The starting design was a 126-residue nanobody modelled against the sporulation protein YqfC from Bacillota.

Target sequence: MDLRRGVSEALDLPKEIMLDLPLISLMGREEITIENHKGILTYGEESIRIGTKAGTLCIRGEDLGLKQLTTDVLVITGKVVALEFLT

Starting design: QVQLQESGGGLVQAGGSLTLSCAVSGLISSIDSLGWFRQAPGKEREFVAAIEWDSGRAYYTDSVKGRFTISRDNAKNTVFLQMNSLKPEDTAVYYCAAWPSPEYYSSGGPNGLGYWGQGTQVTVSS

Predicted starting complex, target first:
């Protein structure tokens, strides 16, 4: 199932807006999946910054790793402490 | 599992060019994408460019668009970064990185973390 489409239908949001927005999925505090991202900006073991249509997303944590990096999907692992939009 | 070896770094004058190479060995069939990051002293590692192995689709950070080109040679299992019109702010250690396809890590494969090279220094003098 396309998570972006599934979330849009469950939340009754316009599909065009949901399909343009980053879809962020958190599995516990151990793994974050970002779909529809505009590219990773910086990487560090305590902080990762990602461009999105909703602004720059900062993931803060410990021992952060990039599990996957494609044009469509970004998967981050590690001990997640915070998610924050910097702008 | 997968080993990455960068080469081609060095000292170059502003406006000059360099080509970085990243040789890939090991379980190469598992690799979905490859790319370059760079890190200047006291800064976080910054994304530069990446290429998806099968599609050849490439993408770049804004500051290098039009100046850098990422490419691959499937026969040599090598990824290249052609850097033109170099500026002093391009000075950094450049790291090659590679990521496996989801099929590999979904079938009980490795930890799924990306692979990183040791880095190669690029110094652009003004």
């Amino acid at each position: 199932m396309d998570l972006r489409r599934g979330v849009s239908e469950a939340l009754d949001l316009p599909k065009e807006i949901m399909l343009d927005l980053p879809l962020i999925s958190l599995m516990g505090r151990e793994e974050i999946t970002i779909e529809n991202h505009k590219g990773i900006l910086t990487y560090g073991e305590e902080s990762i910054r990602i461009g999105t249509k909703a602004g720059t997303l900062c993931i803060r944590g410990e021992d952060l790793g990039l599990k996957q990096l494609t044009t469509d999907v970004l998967v981050i692992t590690g001990k997640v402490v915070a998610l924050e939009f910097l702008t | 599992q997968v080993q990455l070896q960068e080469s081609g770094g060095g000292l170059v004058q502003a406006g000059g060019s360099l080509t970085l190479s990243c040789a890939v060995s090991g379980l190469i069939s598992s690799i979905d994408s490859l790319g370059w990051f760079r890190q200047a002293p006291g800064k976080e590692r910054e994304f530069v460019a990446a290429i998806e192995w099968d599609s050849g689709r490439a993408y770049y950070t804004d500051s290098v668009k039009g100046r850098f080109t990422i490419s691959r040679d499937n026969a040599k299992n090598t990824v290249f970064l052609q850097m033109n019109s170099l500026k002093p702010e391009d000075t950094a250690v450049y790291y090659c990185a590679a990521w496996p396809s989801p099929e590999y890590y979904s079938s009980g494969g490795p930890n799924g973390l990306g692979y990183w090279g040791q880095g190669t220094q690029v110094t652009v003098s003004s």

Residues are numbered sequentially along each chain, without an antibody numbering scheme. All structures and binding changes were computed, and none was confirmed by measurement.

The nanobody lay across two stretches of the target. Its framework residues Arg45 and Phe47 paired backbones with target Tyr43 and Leu41, while Phe37 and Trp116 packed against that tyrosine. CDR3 followed target residues 65 to 69, and CDR2 met the loop from Thr70 to Asp72. Each mutant was built from the best design so far, the incumbent, and compared with it.

## Mutant 1: D32S and P100E

Asp32 in CDR1 grazed target Gln68 and Thr70, and Pro100 in CDR3 grazed target Lys67 and Gln68. The model suggested that D32S with P100E left affinity about where it was, so the incumbent stayed. Ser32 still brushed Thr70 and Glu100 found no steady partner. Both positions appeared peripheral.

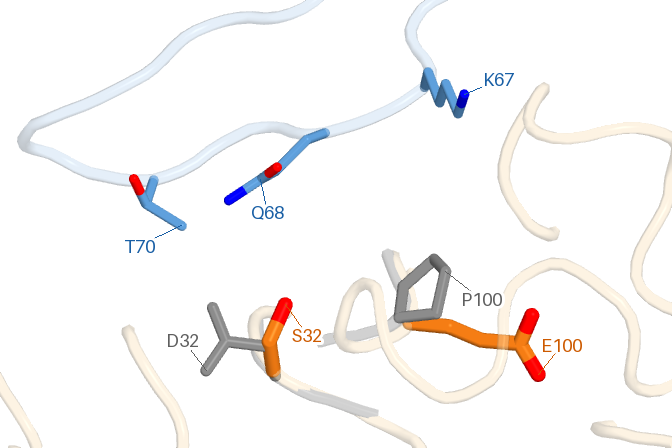
D32S and P100E near target Lys67, Gln68 and Thr70, with old side chains gray, new ones orange and target residues blue. Here and below, any dashes link polar atoms that lie close in one sampled model; the text counts only contacts that most of the models share.

## Mutant 2: W99Y and G112P

In CDR3, Trp99 packed along target residues 66 to 69 and hydrogen-bonded to the Leu66 backbone, while Gly112 just reached target Lys67. W99Y with G112P sharply decreased predicted affinity and was discarded. No reliable pose emerged. Tyrosine may not reproduce the indole's fit, and proline may have constrained the loop.

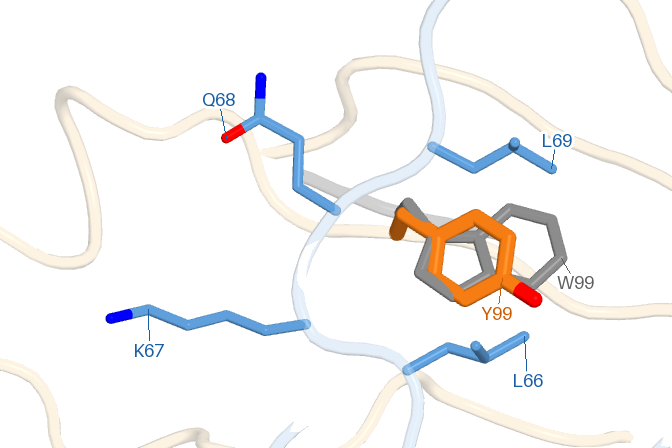
W99Y beside target Leu66, Lys67, Gln68 and Leu69.

## Mutant 3: W99G and P102L

Trp99 was changed again, together with Pro102, which rested on target Gln68. In this model, W99G with P102L left the binder far worse at binding, and neither was kept. The complex could not be placed with confidence. Glycine removed a broad packing surface, a plausible cause, although losing proline could also have loosened CDR3.

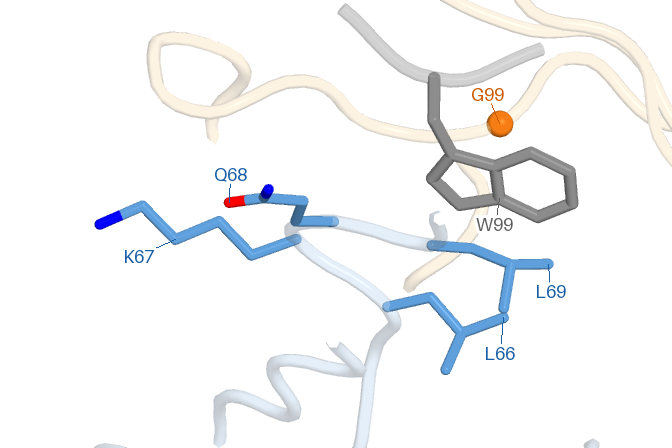
W99G beside target residues Leu66 to Leu69.

## Mutant 4: D32A and Y59L

Asp32 lay at the rim, and Tyr59 in CDR2 packed against target Thr70 and Thr71. Predicted binding worsened with D32A and Y59L, so the incumbent stood. Ala32 had no steady contact, and Leu59 turned to target Gly39. Binder Phe47 lost its hold on target Leu41, and binder Glu44 its salt bridge to target Arg49, suggesting that the framework had shifted.

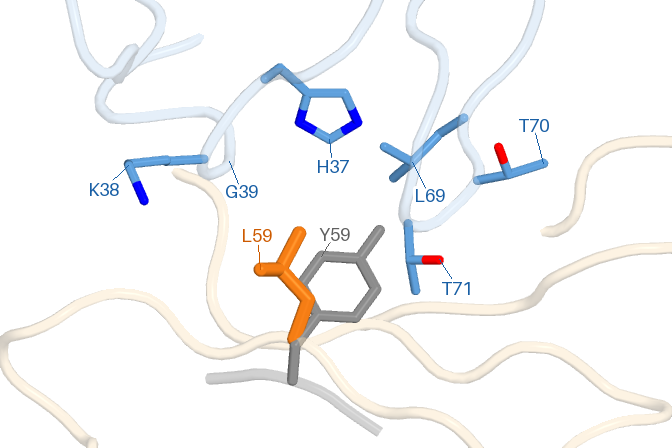
Y59L between target residues His37 to Gly39 and Leu69 to Thr71.

## Mutant 5: Y105W and S106G

In CDR3, Tyr105 lay against target Lys67 and Gln68, whereas Ser106 had no steady partner. With Y105W and S106G, computed binding went up, and this mutant became the incumbent. Trp105 kept the same partners and Gly106 gained none, while binder Phe47 stopped packing on target Leu41. The larger ring may have covered the two long side chains better, or glycine may have eased the loop.

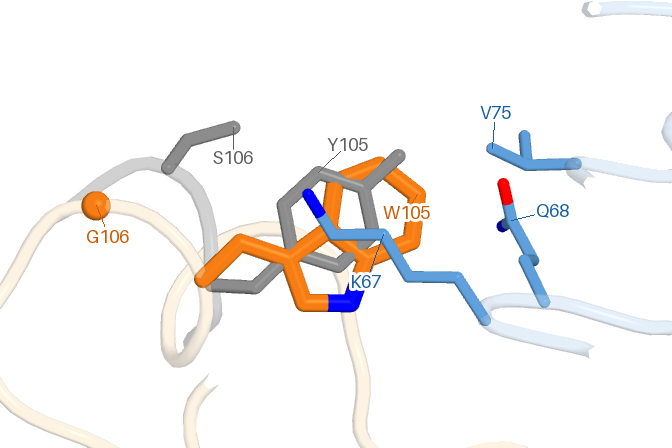
Y105W and S106G near target Lys67, Gln68 and Val75.

## Mutant 6: D32Q and W99Y

Asp32 still skimmed target Gln68 and Thr70, and Trp99 spanned target residues 66 to 69. The model suggested that D32Q with W99Y left affinity far lower, and the pair was dropped. The pose was uncertain. Tyr99 had now appeared in two such mutants, making it the likelier cause.

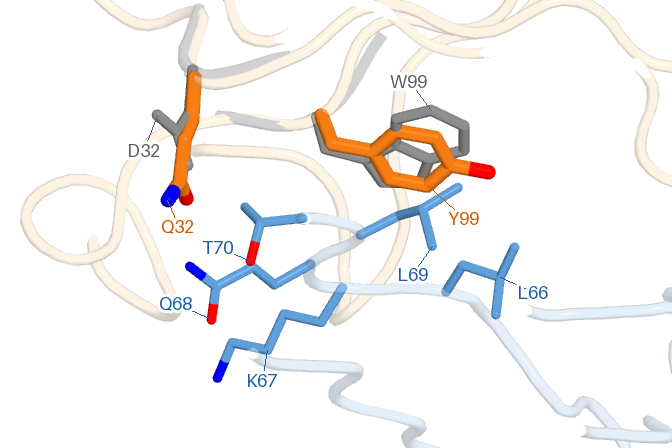
W99Y and D32Q overlaid on the incumbent's pose, beside target residues Leu66 to Thr70.

## Mutant 7: D32K and E52I

Alongside Asp32, this mutant altered Glu52 in CDR2, which hydrogen-bonded to both the backbone and side chain of target Thr71. D32K with E52I greatly reduced predicted affinity and was rejected. No dependable binding mode was found. Isoleucine cannot accept those bonds, though the charge reversal at position 32 may also have mattered.

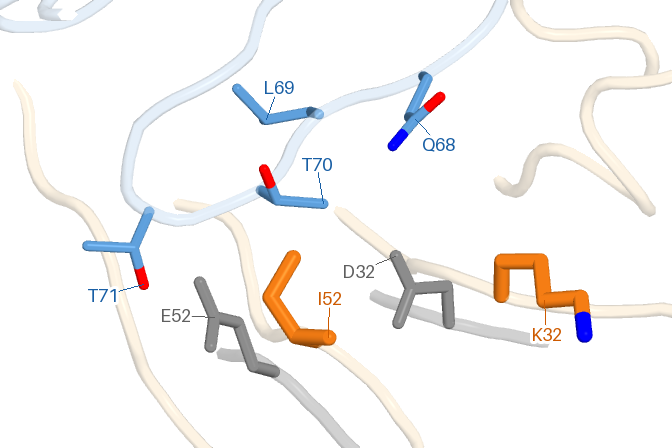
E52I and D32K near target residues Gln68 to Thr71.

## Mutant 8: P102W and L113V

Pro102 now only brushed target Gln68, and Leu113 in CDR3 packed against target Gly65. In this model, P102W with L113V made a much poorer binder, leaving the incumbent in place. Val113 grazed target Leu66 and Thr77. Trp102 settled on Gln68 while binder Trp105 lost it, so the two rings may have competed.

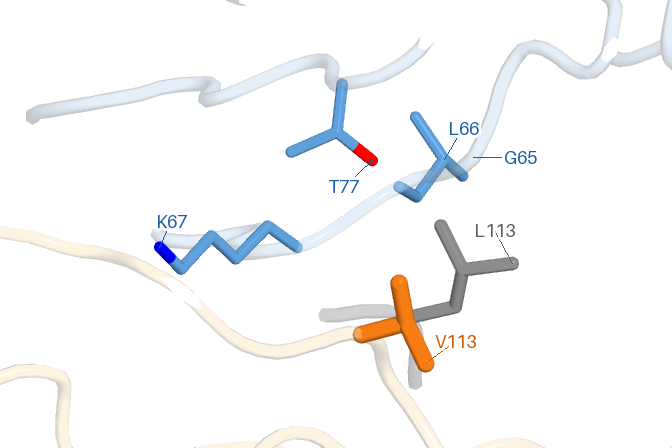
L113V near target Gly65, Leu66, Lys67 and Thr77.

## Mutant 9: D32S, R57K and W105Y

Asp32 remained marginal, Arg57 in CDR2 hydrogen-bonded to and packed against target Thr71, and Trp105 covered target Lys67 and Gln68. Predicted binding worsened with D32S, R57K and W105Y, and none was retained. Ser32 had no steady partner, and Lys57 kept only the packing. Tyr105 lay on Lys67 and hydrogen-bonded to Gln68. The result was consistent with a preference for Trp105, without isolating it.

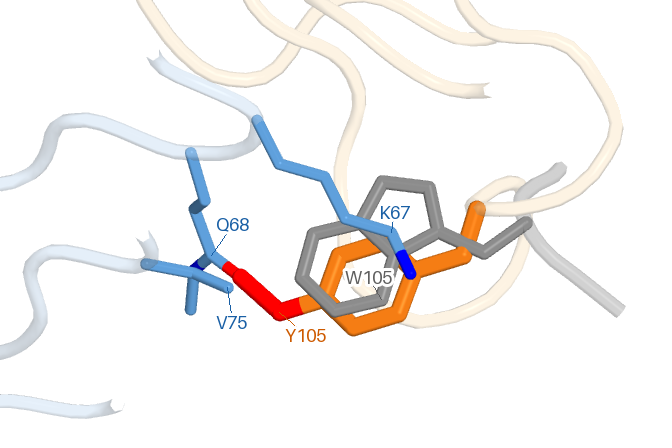
W105Y near target Lys67, Gln68 and Val75.

## Mutant 10: S29F and L113G

Ser29 in CDR1 had no steady target contact, and Leu113 rested on target Gly65. With S29F and L113G, computed binding rose, giving a new incumbent. Phe29 stayed off the target and Gly113 skimmed target Leu66 and Lys67. Binder Trp99 lost its packing on target Gln68, but the binder's Asn111 backbone gained a hydrogen bond to target Thr77. Removing leucine perhaps let the loop settle closer.

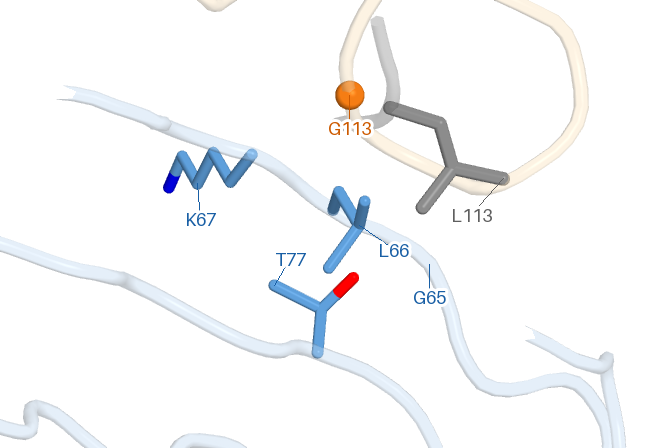
L113G near target Gly65, Leu66, Lys67 and Thr77.

## Mutant 11: Y59Q, N111E and G113N

Tyr59 packed on target Thr70 and Thr71 and now hydrogen-bonded to the target's Leu69 backbone. Asn111 held target Thr77, and Gly113 made only glancing contacts. The model suggested that Y59Q, N111E and G113N together left affinity higher, and all three were carried forward.

Gln59 kept only the packing on Thr71. Glu111 had no steady contact, the Thr77 bond passing to the binder's Gly112 backbone. Asn113 packed against target Gly65 and hydrogen-bonded to the Leu66 backbone. A small amide suits an exposed strand edge and may explain the gain, though it was not tested alone.

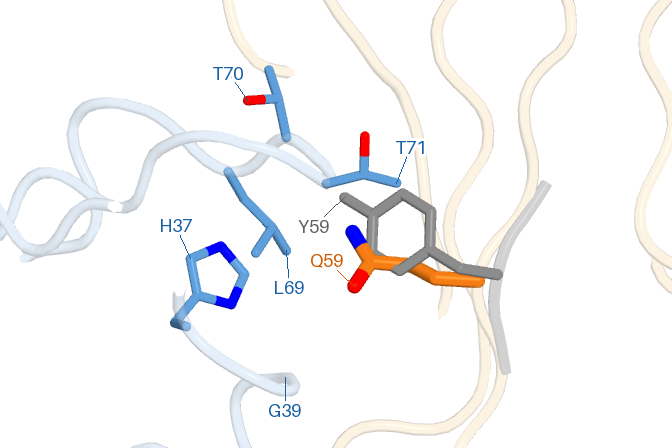
Y59Q near target His37, Gly39 and Leu69 to Thr71.

## Mutant 12: W99I and G112Q

Trp99 contacted target Leu66, Lys67 and Leu69, and the Gly112 backbone bonded to target Thr77. W99I with G112Q steeply decreased predicted affinity and was set aside. The model settled on no convincing pose. Isoleucine lacks the indole's hydrogen-bond donor, and glutamine may have disturbed a turn suited to glycine.

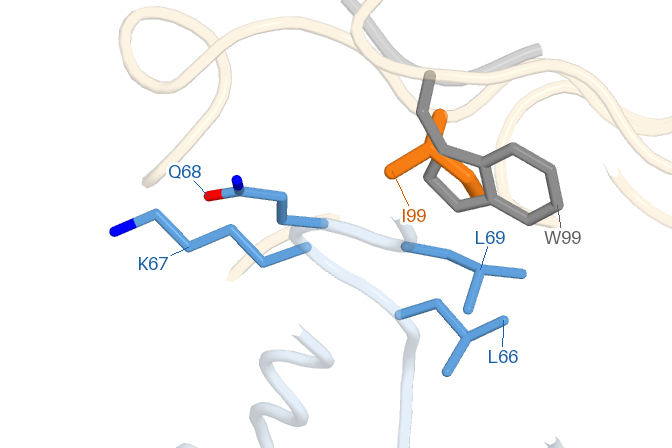
W99I beside target residues Leu66 to Leu69.

## Mutant 13: S33T and R57T

Ser33 in CDR1 hydrogen-bonded to the backbone of target Leu69, while Arg57 bonded to target Thr71 and formed a salt bridge with Asp72. In this model, S33T with R57T left the binder about as good as before, and the incumbent stayed. Thr33 kept the bond and added packing on Leu69, whereas Thr57 merely brushed Thr71. Either the salt bridge mattered little or the added packing offset its loss.

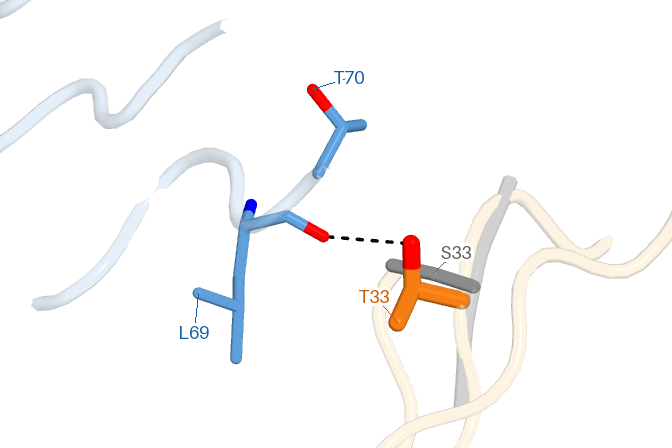
S33T beside target Leu69 and Thr70.

## Mutant 14: S33R and R57I

The same two residues, facing target Leu69, Thr71 and Asp72, were changed differently. Predicted binding worsened severely with S33R and R57I, which were discarded. No trustworthy pose resulted. Since Arg57 had just proved replaceable, a long, charged side chain crowding position 33 seemed the likelier cause.

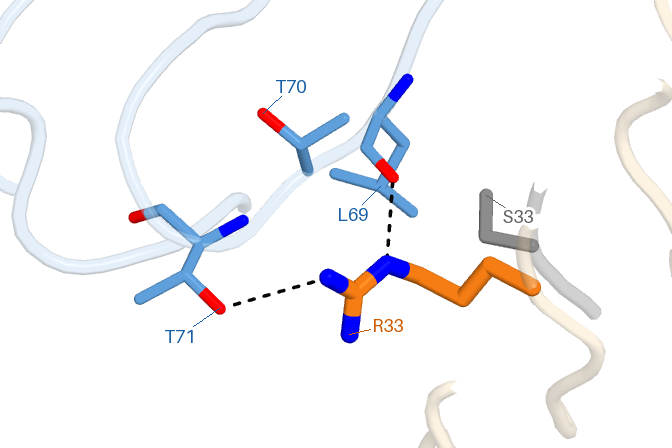
S33R near target Leu69, Thr70 and Thr71.

## Mutant 15: W99I and G114I

Both Trp99 and Gly114 hydrogen-bonded to the backbone of target Leu66, the glycine through its own backbone. With W99I and G114I, computed binding went down, and the incumbent remained. Ile99 packed on target residues 67 to 69 and Ile114 on Leu66, but both bonds vanished, as did binder Phe37's packing on Leu66 and Leu69. Nonpolar contact apparently could not replace that arrangement.

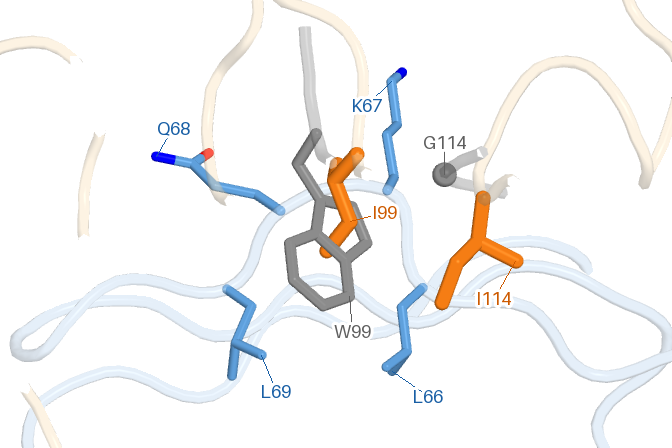
W99I and G114I beside target residues Leu66 to Leu69.

## Mutant 16: D32E and S33P

In the incumbent, Asp32 hydrogen-bonded to target Gln68 and Ser33 to the target's Leu69 backbone. The model suggested that D32E with S33P left affinity much lower, so neither was adopted. Glu32 only grazed target Leu69 and Thr70, Pro33 packed on Leu69, and several framework contacts disappeared. Proline has no hydrogen-bond donor, which probably contributed.

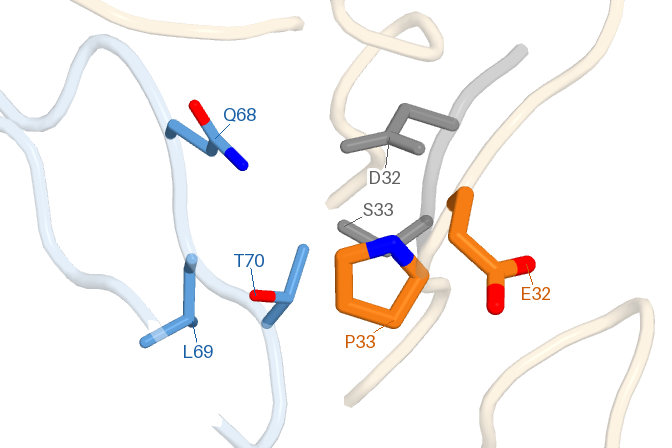
D32E and S33P near target Gln68, Leu69 and Thr70.

## Mutant 17: E52S and G112S

Glu52 packed on target Thr70 and Thr71 and bonded twice to the latter, while Gly112 held target Thr77. E52S with G112S greatly decreased predicted affinity and was rejected. Ser112 preserved the backbone bond, but Ser52 lost steady contact. Serine was probably too short to reach Thr71, though a cost at position 112 could not be excluded.

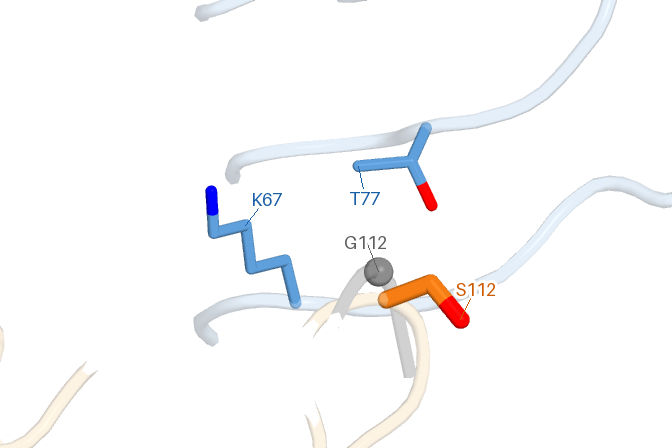
G112S near target Lys67 and Thr77.

## Mutant 18: S33G, A50S and G112Y

Ser33 bonded to target Leu69, Ala50 in CDR2 brushed it, and Gly112 bonded to target Thr77. In this model, S33G, A50S and G112Y left the binder far weaker, and the incumbent stood. Ser50 still brushed Leu69, but Gly33 and Tyr112 lost their bonds. Binder Trp99 and Asn113 also lost theirs to target Leu66, suggesting that CDR3 had been displaced.

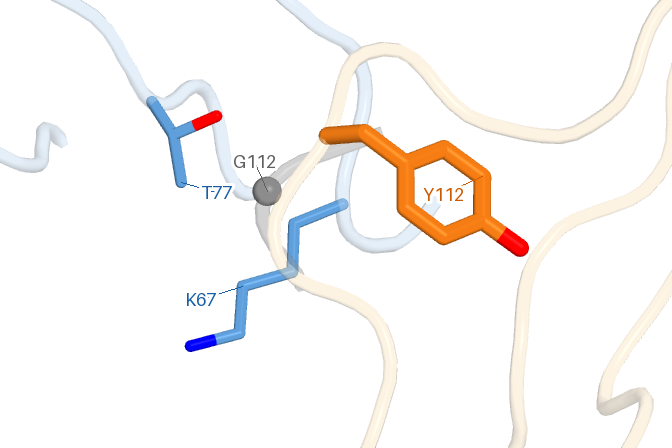
G112Y near target Lys67 and Thr77.

## Mutant 19: R57T and G112V

Arg57 engaged target Thr71 and Asp72, and Gly112 engaged target Thr77. Predicted binding worsened with R57T and G112V, which were not kept. Thr57 only skimmed Thr71, Val112 retained the backbone bond, and binder Asp32 lost its bond to target Gln68. Valine may have strained the loop, or R57T may have carried a cost that Thr33 had masked.

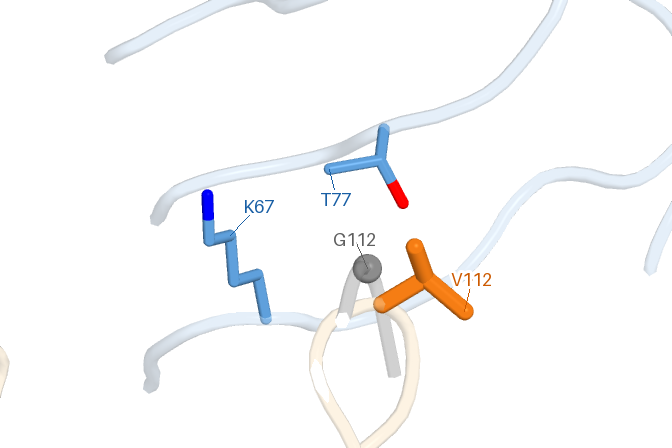
G112V near target Lys67 and Thr77.

## The resulting design

Mutant 11 was the best overall, with a confidently modelled interface and far better predicted binding than the start. It carried S29F, Y59Q, Y105W, S106G, N111E and L113N.

Final design: QVQLQESGGGLVQAGGSLTLSCAVSGLIFSIDSLGWFRQAPGKEREFVAAIEWDSGRAQYTDSVKGRFTISRDNAKNTVFLQMNSLKPEDTAVYYCAAWPSPEYWGSGGPEGNGYWGQGTQVTVSS

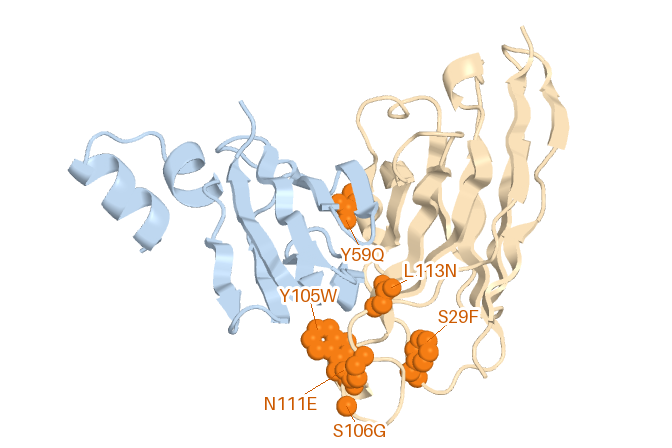
The final complex, with the target pale blue, the binder pale orange and the side chains that differ from the start as orange spheres.

## What the target wants

The predictions favored a binder that satisfied the target's exposed backbone at Leu66, Leu69 and Thr71 and covered the side chains between them. In CDR3, this meant Trp99 for both packing and hydrogen bonding, Asn113 and Gly114 for further bonds to Leu66, tryptophan at 105 over target Lys67 and Gln68, and glycine at 112 beside target Thr77. Binder position 33 suited a small hydroxyl side chain, serine or threonine, and position 52 a glutamate long enough to reach Thr71. Binder positions 57 and 59 were more accommodating, accepting threonine and glutamine respectively in some combinations. The framework contacts with target residues 40 to 43 persisted in the final design, but those binder positions were never varied.

The predictions disfavored replacing Trp99, Glu52 or Gly112, putting arginine, proline or glycine at 33, placing bulky residues at 102, and trading hydrogen bonds to the target's backbone for nonpolar contact alone. Because every mutant combined mutations, each of these single-position preferences remained an inference.